The binder covers a mostly helical patch on a cyclase/dehydrase from Actinomycetes. Here the target presents a tryptophan, a leucine and an isoleucine among many charged side chains, with a short turn between two strands at one edge.

Target sequence: MRYADGPTTEATARVAAPPRAVWALVTDPQFLVEVSTEMQRAEWVDGDRPGPGARLRGEHHHEARGAWSTVSTVTAWEPGRVFEWTVEAGAECGETAVWRFELTPDGDGTVLRQWARMGPGPSGLTAAIERWPDKEERIVEGRLREWRAGMERNLDAVRERLG

Starting minibinder, 66 residues: QMYTSAMLLAMLKAYDPKEQKDLFREIAKQVEENEELTPEEFTSFAWAAMFVLGYMKKNGVDVSDL

Modelled complex:
Amino acid sequence: MRYADGPTTEATARVAAPPRAVWALVTDPQFLVEVSTEMQRAEWVDGDRPGPGARLRGEHHHEARGAWSTVSTVTAWEPGRVFEWTVEAGAECGETAVWRFELTPDGDGTVLRQWARMGPGPSGLTAAIERWPDKEERIVEGRLREWRAGMERNLDAVRERLG
Amino acid sequence: QMYTSAMLLAMLKAYDPKEQKDLFREIAKQVEENEELTPEEFTSFAWAAMFVLGYMKKNGVDVSDL
Repeated sequence: MRYADGPTTEATARVAAPPRAVWALVTDPQFLVEVSTEMQRAEWVDGDRPGPGARLRGEHHHEARGAWSTVSTVTAWEPGRVFEWTVEAGAECGETAVWRFELTPDGDGTVLRQWARMGPGPSGLTAAIERWPDKEERIVEGRLREWRAGMERNLDAVRERLG
Repeated sequence: QMYTSAMLLAMLKAYDPKEQKDLFREIAKQVEENEELTPEEFTSFAWAAMFVLGYMKKNGVDVSDL
């Protein structure tokens, strides 16, 4: 899959907790900071006002890349069901993307899905693809595998805390 | 093994600008030709390499031929 194809990846797990409890955890930026190998700090730009159009500033680290900052906008907010944020192209060495948590009630528990789409805006990956155009699909696949592993860790952490 | 920007920078910092460019080319060629790398390993290198090229450029090295 190539960068322009809008590559996606996802992970799904059942959590033995109701959607309200899962929602409170996955919408707290400090949860993401605590469990992520990349996200080091995250704060709502407007303080304690999470919701549609809210902006989240993140500071990240990756062994290959070093440190970078992002600003994201909440592009879907349906309490107990959907939390989506879109990473802006204007964040310096950022990584444009759409990220989403989806919650579905399942008896006394919740089916929790995390999903992401890479791009379409410029990123450190697009510079790498320009240098190695014949390796584009491998570069995209490698980053998607890292994202999926991170999603699996996120979902495992939710299950450990709530279930 | 995953490649890191810190590892590449440490290797390059011991050398003058021309040697840095030659070393970068040698490492890139080795990685490009290594059929045993996983997608994650190649992506890690590619990302670290782009970071390092940016660092070299900021420090006055002409990287246009890399």

The binder's third helix supplies most of the interface. The start of its first helix meets target Glu63 and Ala64, and its second helix reaches target Trp132. Every structure and effect on binding here is computed by a model rather than measured. Each step changes the parent, meaning the best design so far.

## Step 1: Position 43

What does T43M, in the binder's third helix, do?

Prediction: Predicted affinity rises sharply, and this design becomes the parent. Thr43 hydrogen-bonds to the backbone of target Arg138 and Ile139 and rests against Gly142 and Arg143. Methionine gives up those bonds, keeps the packing, and extends it to target Leu125, Ile139 and Glu146. A long, flexible, nonpolar side chain probably fills this space better.

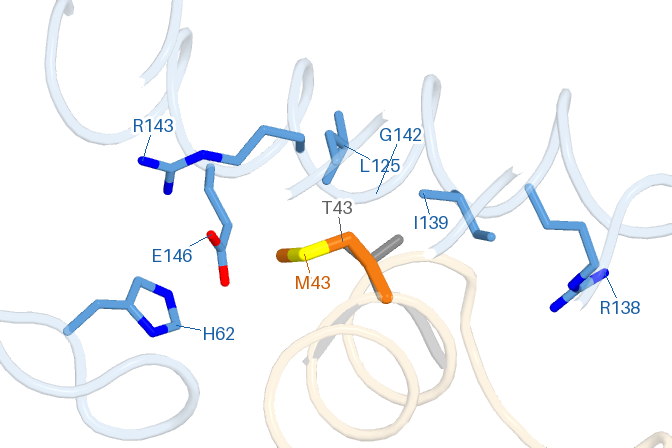
T43M, with the old side chain gray, the new one orange, and target residues including Leu125, Ile139 and Gly142 blue. These views use one predicted model apiece and draw its polar contacts as dashes; a bond that most other predictions lack is treated as absent in the text.

## Step 2: Positions 39 and 44

How do P39D and S44R fare together in the same helix?

Prediction: The pair raises predicted affinity and is carried forward. Where Pro39 only packs, Asp39 forms salt bridges with target Arg138 and Arg145. Ser44 hardly reaches target Ala64, whereas Arg44 lies against it and pairs with Glu63. Matching charges probably help, though this step cannot divide the credit.

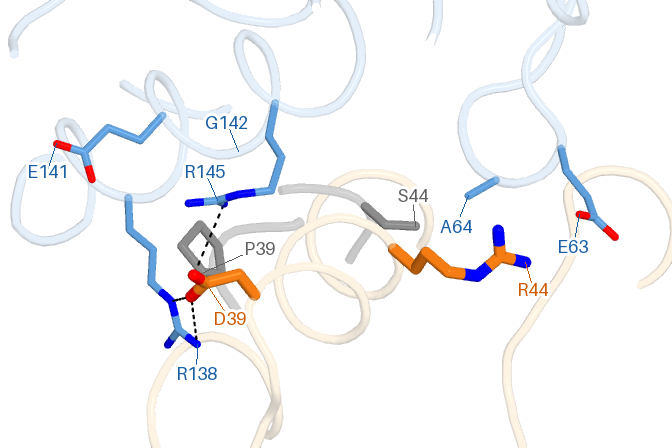
P39D and S44R with target Glu63, Ala64, Arg138 and Arg145.

## Step 3: Positions 4 and 39

What follows from combining T4Y, near the binder's amino terminus, with D39Y?

Prediction: Predicted affinity falls steeply. Tyr4 loses threonine's contact with target Glu63, and Tyr39 trades both salt bridges for packing around target Ile139 and Gly142. The binder shifts, and its Ser5 loses its hydrogen bonds to target Glu63. Either change could be responsible.

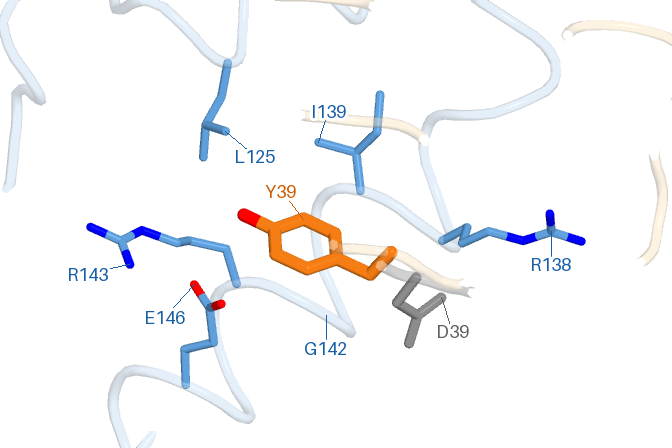
D39Y near target Arg138, Ile139 and Gly142, with the old binder laid onto the new pose.

## Step 4: Positions 5, 32 and 42

What if each helix takes one change: S5N, E32R and F42H?

Prediction: Predicted affinity holds about level, so the parent stays. Asn5 keeps serine's bonds to target Glu63 and adds one to Ala64. Position 32 leaves target Trp132 for Lys135 and a salt bridge with Asp134. His42 loses phenylalanine's contact with target Ile139 but hydrogen-bonds to Arg138. Gains and losses may cancel.

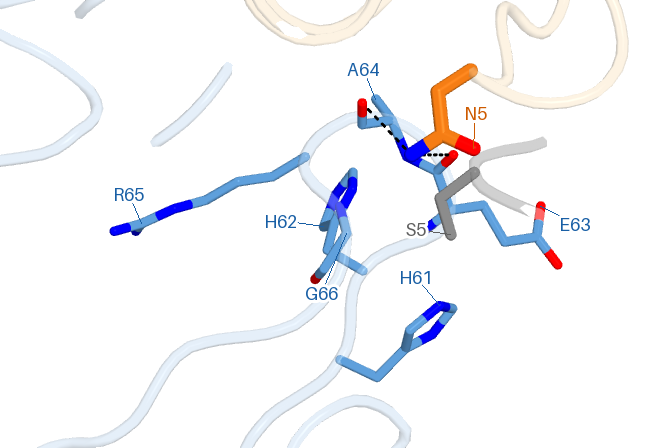
S5N beside target Glu63, Ala64 and Arg65.

## Step 5: Position 47

How does W47F, a smaller aromatic ring in the third helix, compare?

Prediction: There is a fall in predicted affinity. Both rings touch target Ala64, Arg65 and Leu125, but phenylalanine loses Gly124 while gaining His62. The larger tryptophan seems better able to span the gap between the target's turn and its Gly124 loop.

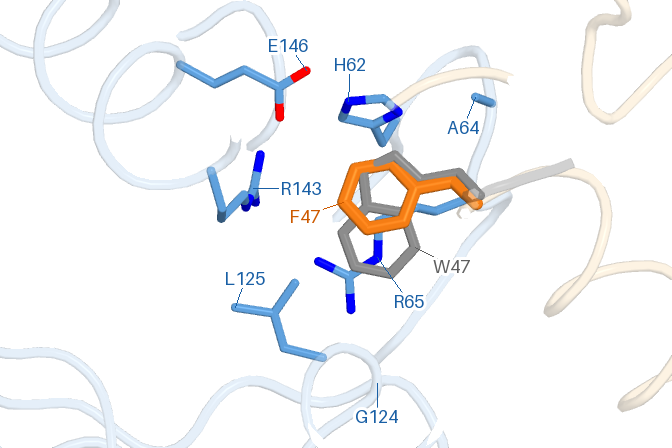
W47F among target His62, Ala64, Gly124 and Leu125.

## Step 6: Position 37

What is the effect of L37F, in the loop before the third helix?

Prediction: Predicted affinity falls. The backbone hydrogen bond to target Arg138 survives, so the direct contact does not explain the result. The ring may disturb its neighbours: binder Asp39 loses its salt bridge with target Arg145, and binder Glu40 approaches the like charge of target Glu146.

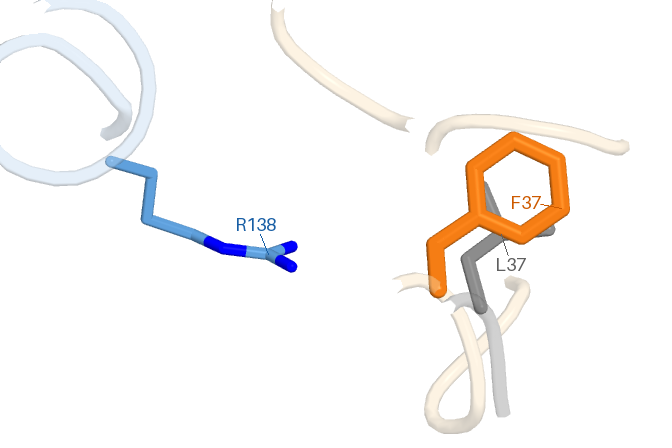
L37F beside target Arg138.

## Step 7: Positions 43 and 51

What happens with M43T and F51Y, both in the third helix?

Prediction: Together they bring a large fall in predicted affinity. Thr43 regains its bonds to the target backbone, and the ring at 51 moves from target Gly66 to Arg65. Given step 1, losing methionine is the likely cause, although Tyr51 may contribute.

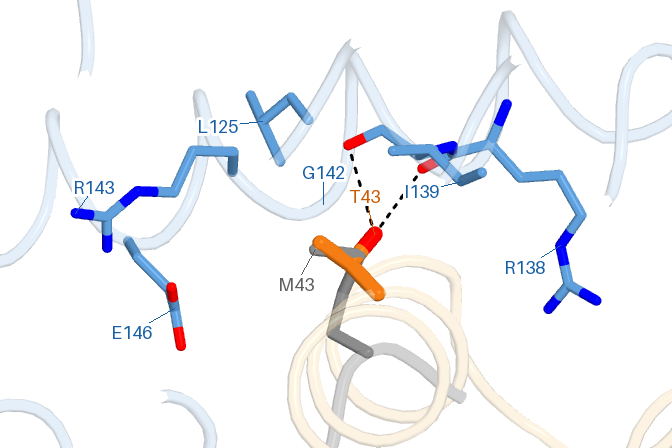
M43T with target Arg138, Ile139, Gly142 and Arg143.

## Step 8: Position 32

What does E32R, in the second helix, do alone?

Prediction: Predicted affinity falls sharply. Arginine still touches target Trp132 and gains a salt bridge with Asp134, but glutamate's hydrogen bond to Trp132 is gone. Binder Phe24 and Val31 also lose their contacts with target Arg131 and Trp132, respectively. Loosening this patch may be costly, and the accompanying changes in step 4 apparently compensate.

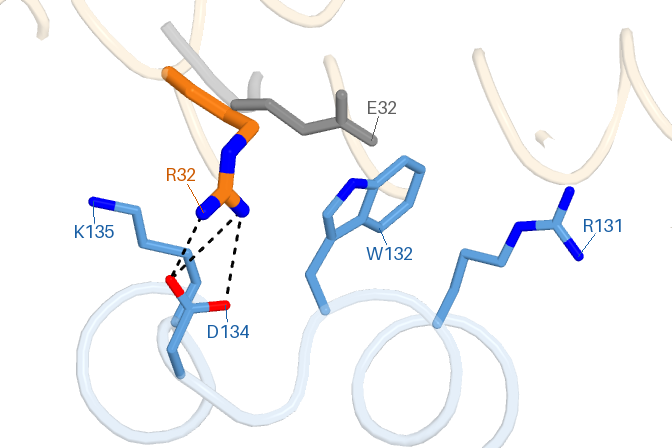
E32R near target Trp132, Asp134 and Lys135.

## Step 9: Positions 32 and 48

How does the design respond to E32Y with A48W in the third helix?

Prediction: Predicted affinity falls far below the parent's. Tyr32 lies against target Trp132, Asp134 and Lys135, hydrogen-bonding to Asp134 instead of Trp132. Trp48 presses on target Ala64, which alanine only grazes. Binder Phe24 and Val31 again lose their contacts. The lost bond or the added bulk could be to blame.

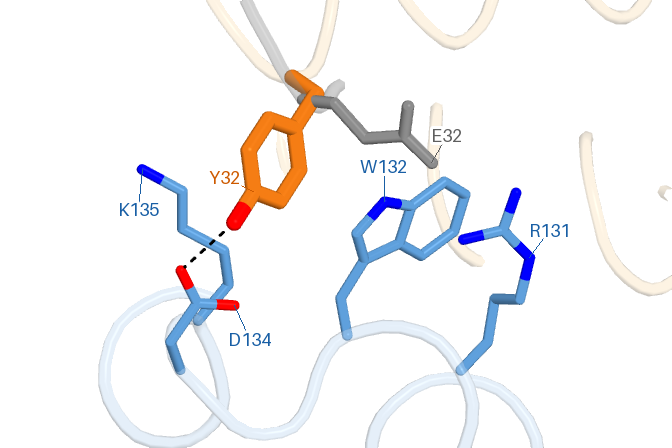
E32Y with target Arg131, Trp132 and Asp134.

## Step 10: Positions 31, 32 and 39

What comes of V31I and E32R in the second helix, plus D39N?

Prediction: The fall in predicted affinity is large. Ile31 keeps valine's contact with target Trp132, but Arg32 leaves that ring and only brushes Lys135. Asn39 replaces its predecessor's salt bridges with hydrogen bonds to target Arg138 and Glu141. Removing two acids beside an arginine-rich surface is a plausible cause.

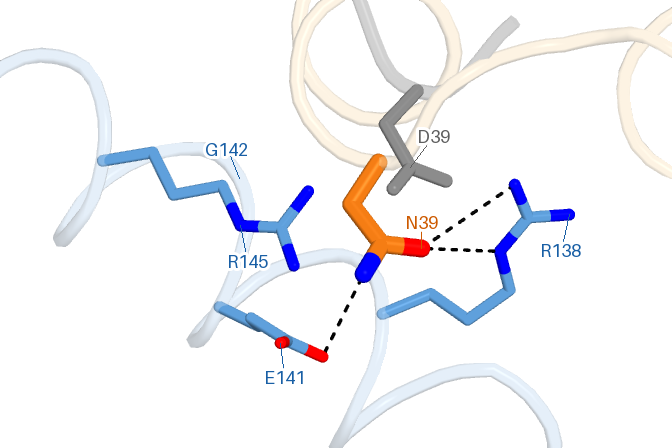
D39N among target Arg138, Glu141 and Arg145.

## Step 11: Positions 5, 31 and 42

What do three branched replacements, S5T, V31I and F42V, do together?

Prediction: Predicted affinity rises, and all three pass into the parent. Thr5 keeps the backbone-to-backbone bond with target Glu63 and adds packing along Ala64, Arg65 and Gly66. Ile31 stays on target Trp132, now joined by binder Phe24. Val42 retains target Arg138 but gives up Lys135 and Ile139. The added packing may explain the gain, but no change is isolated.

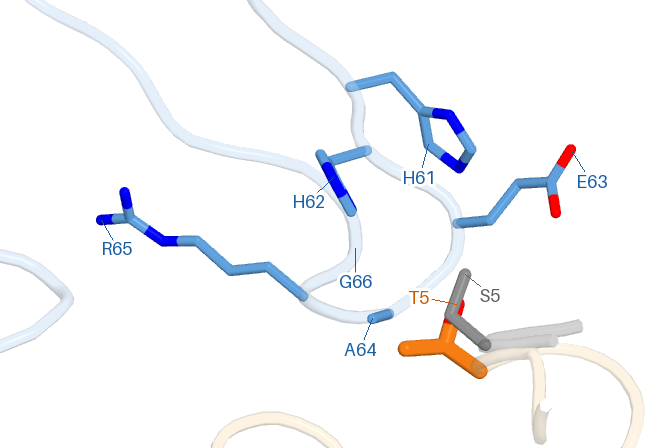
S5T beside target Glu63, Ala64, Arg65 and Gly66.

## Step 12: Positions 39 and 47

What if the third helix takes D39Q and W47D?

Prediction: Predicted affinity falls steeply, and the binder can no longer be placed reliably, so its new contacts are unknown. In the parent, Asp39 pairs with target Arg138, while Trp47 spans from the target's turn to Leu125 and hydrogen-bonds to the Gly124 backbone. A small, charged aspartate is unlikely to replace that ring.

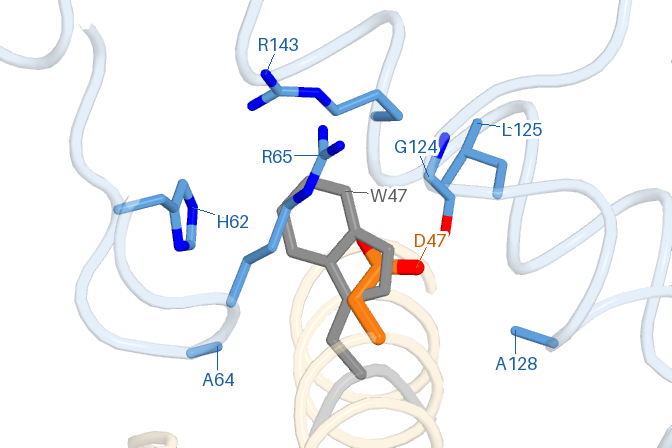
W47D near target Ala64, Gly124 and Leu125, with the variant laid onto the earlier design's pose.

## Step 13: Position 24

How does F24M, in the second helix, compare?

Prediction: Predicted affinity is essentially unchanged, and the parent keeps Phe24. Methionine touches the same target residues, Arg131 and Trp132, although binder Met50 loses contact with Trp132. An aromatic ring appears unnecessary here.

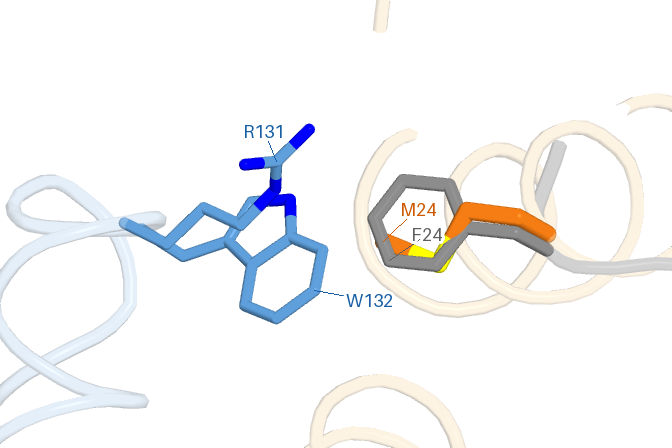
F24M beside target Arg131 and Trp132.

## Step 14: Position 39

What does D39Q do by itself?

Prediction: On its own, it lowers predicted affinity. Glutamine preserves the packing against target Arg138 and Glu141 but cannot form the salt bridge with Arg138. This suggests that aspartate's charge matters.

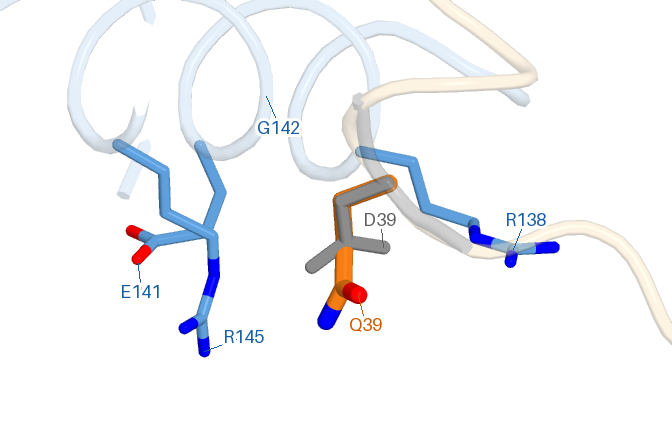
D39Q with target Arg138, Glu141 and Arg145.

## Step 15: Positions 38 and 66

What follows from T38L, before the third helix, and L66F, at the binder's end?

Prediction: Predicted affinity barely moves, and the parent stays. Either residue at 38 only skims target Arg138, and position 66 bonds to target Arg131 through its backbone in both designs. Neither side chain seems to contribute much.

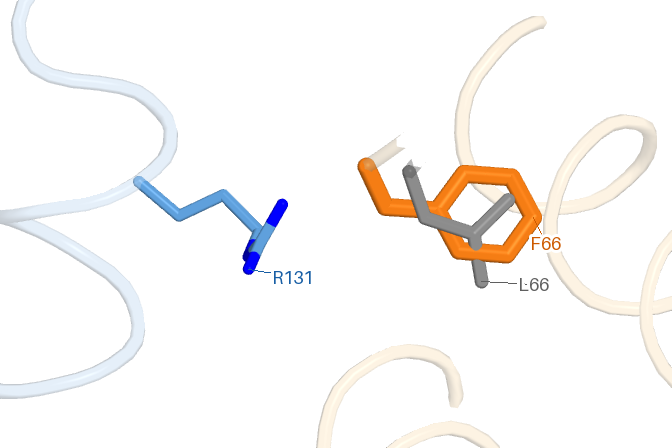
L66F beside target Arg131.

## Step 16: Positions 5, 37 and 42

What is the combined effect of T5F, L37E and V42Q?

Prediction: Predicted affinity falls a long way. Phe5 keeps the backbone bond to target Glu63 but loses Ala64, while Glu37 and Gln42 retain their predecessors' contacts with target Arg138. Binder Trp47 loses target Ala64 and its bond to Gly124, and binder Ala46 leaves target Trp132. These indirect losses may matter, but cannot be assigned to one change.

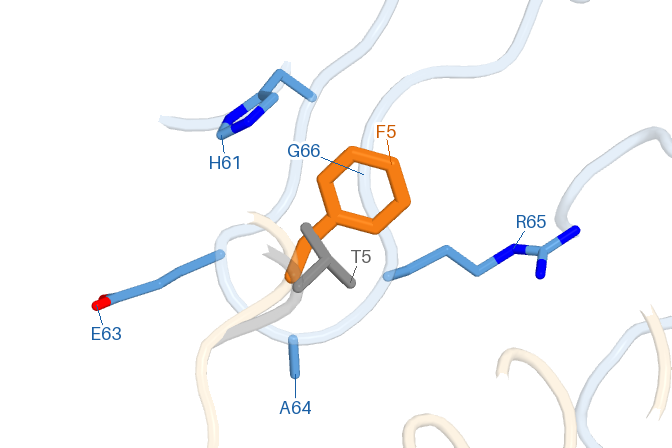
T5F with target Glu63, Ala64, Arg65 and Gly66.

## The resulting design

The best design comes from step 11 and carries S5T, V31I, P39D, F42V, T43M and S44R. Its predicted affinity is far above the starting design's, and its interface is modelled with confidence.

Final sequence: QMYTTAMLLAMLKAYDPKEQKDLFREIAKQIEENEELTDEEVMRFAWAAMFVLGYMKKNGVDVSDL

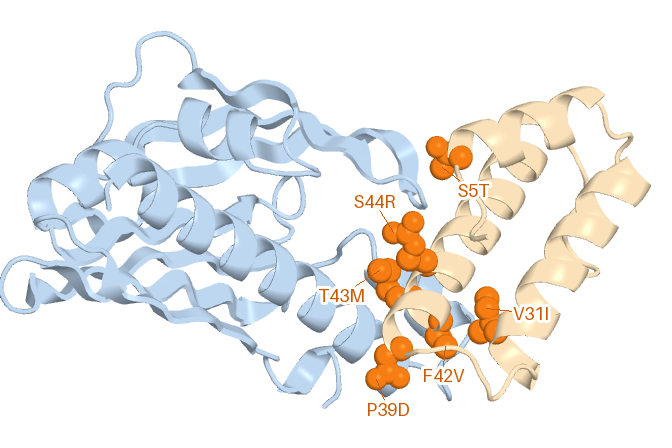
The final complex, with the target pale blue, the binder pale orange, and side chains that differ from the start as orange spheres.

## What this target wants

The predictions favor a nonpolar centre on the binder's third helix: methionine at 43 against target Leu125 and Ile139, and tryptophan at 47 between the target's turn and Gly124. Around it they favor aspartate at 39 facing target Arg138 and glutamate at 32 hydrogen-bonded to target Trp132, with nonpolar side chains at 24 and 31 against that ring. Binder Arg44, paired with target Glu63, belongs to a successful combination, as do Thr5, Ile31 and Val42, but none is tested alone.

Positions 24, 38 and 66 tolerate the replacements tried. The predictions argue against removing the charge at 39, reversing it at 32, shrinking 43 or 47, or placing phenylalanine at 37. Large aromatics at 4, 5 and 48 are also suspect, though they appear only alongside other changes.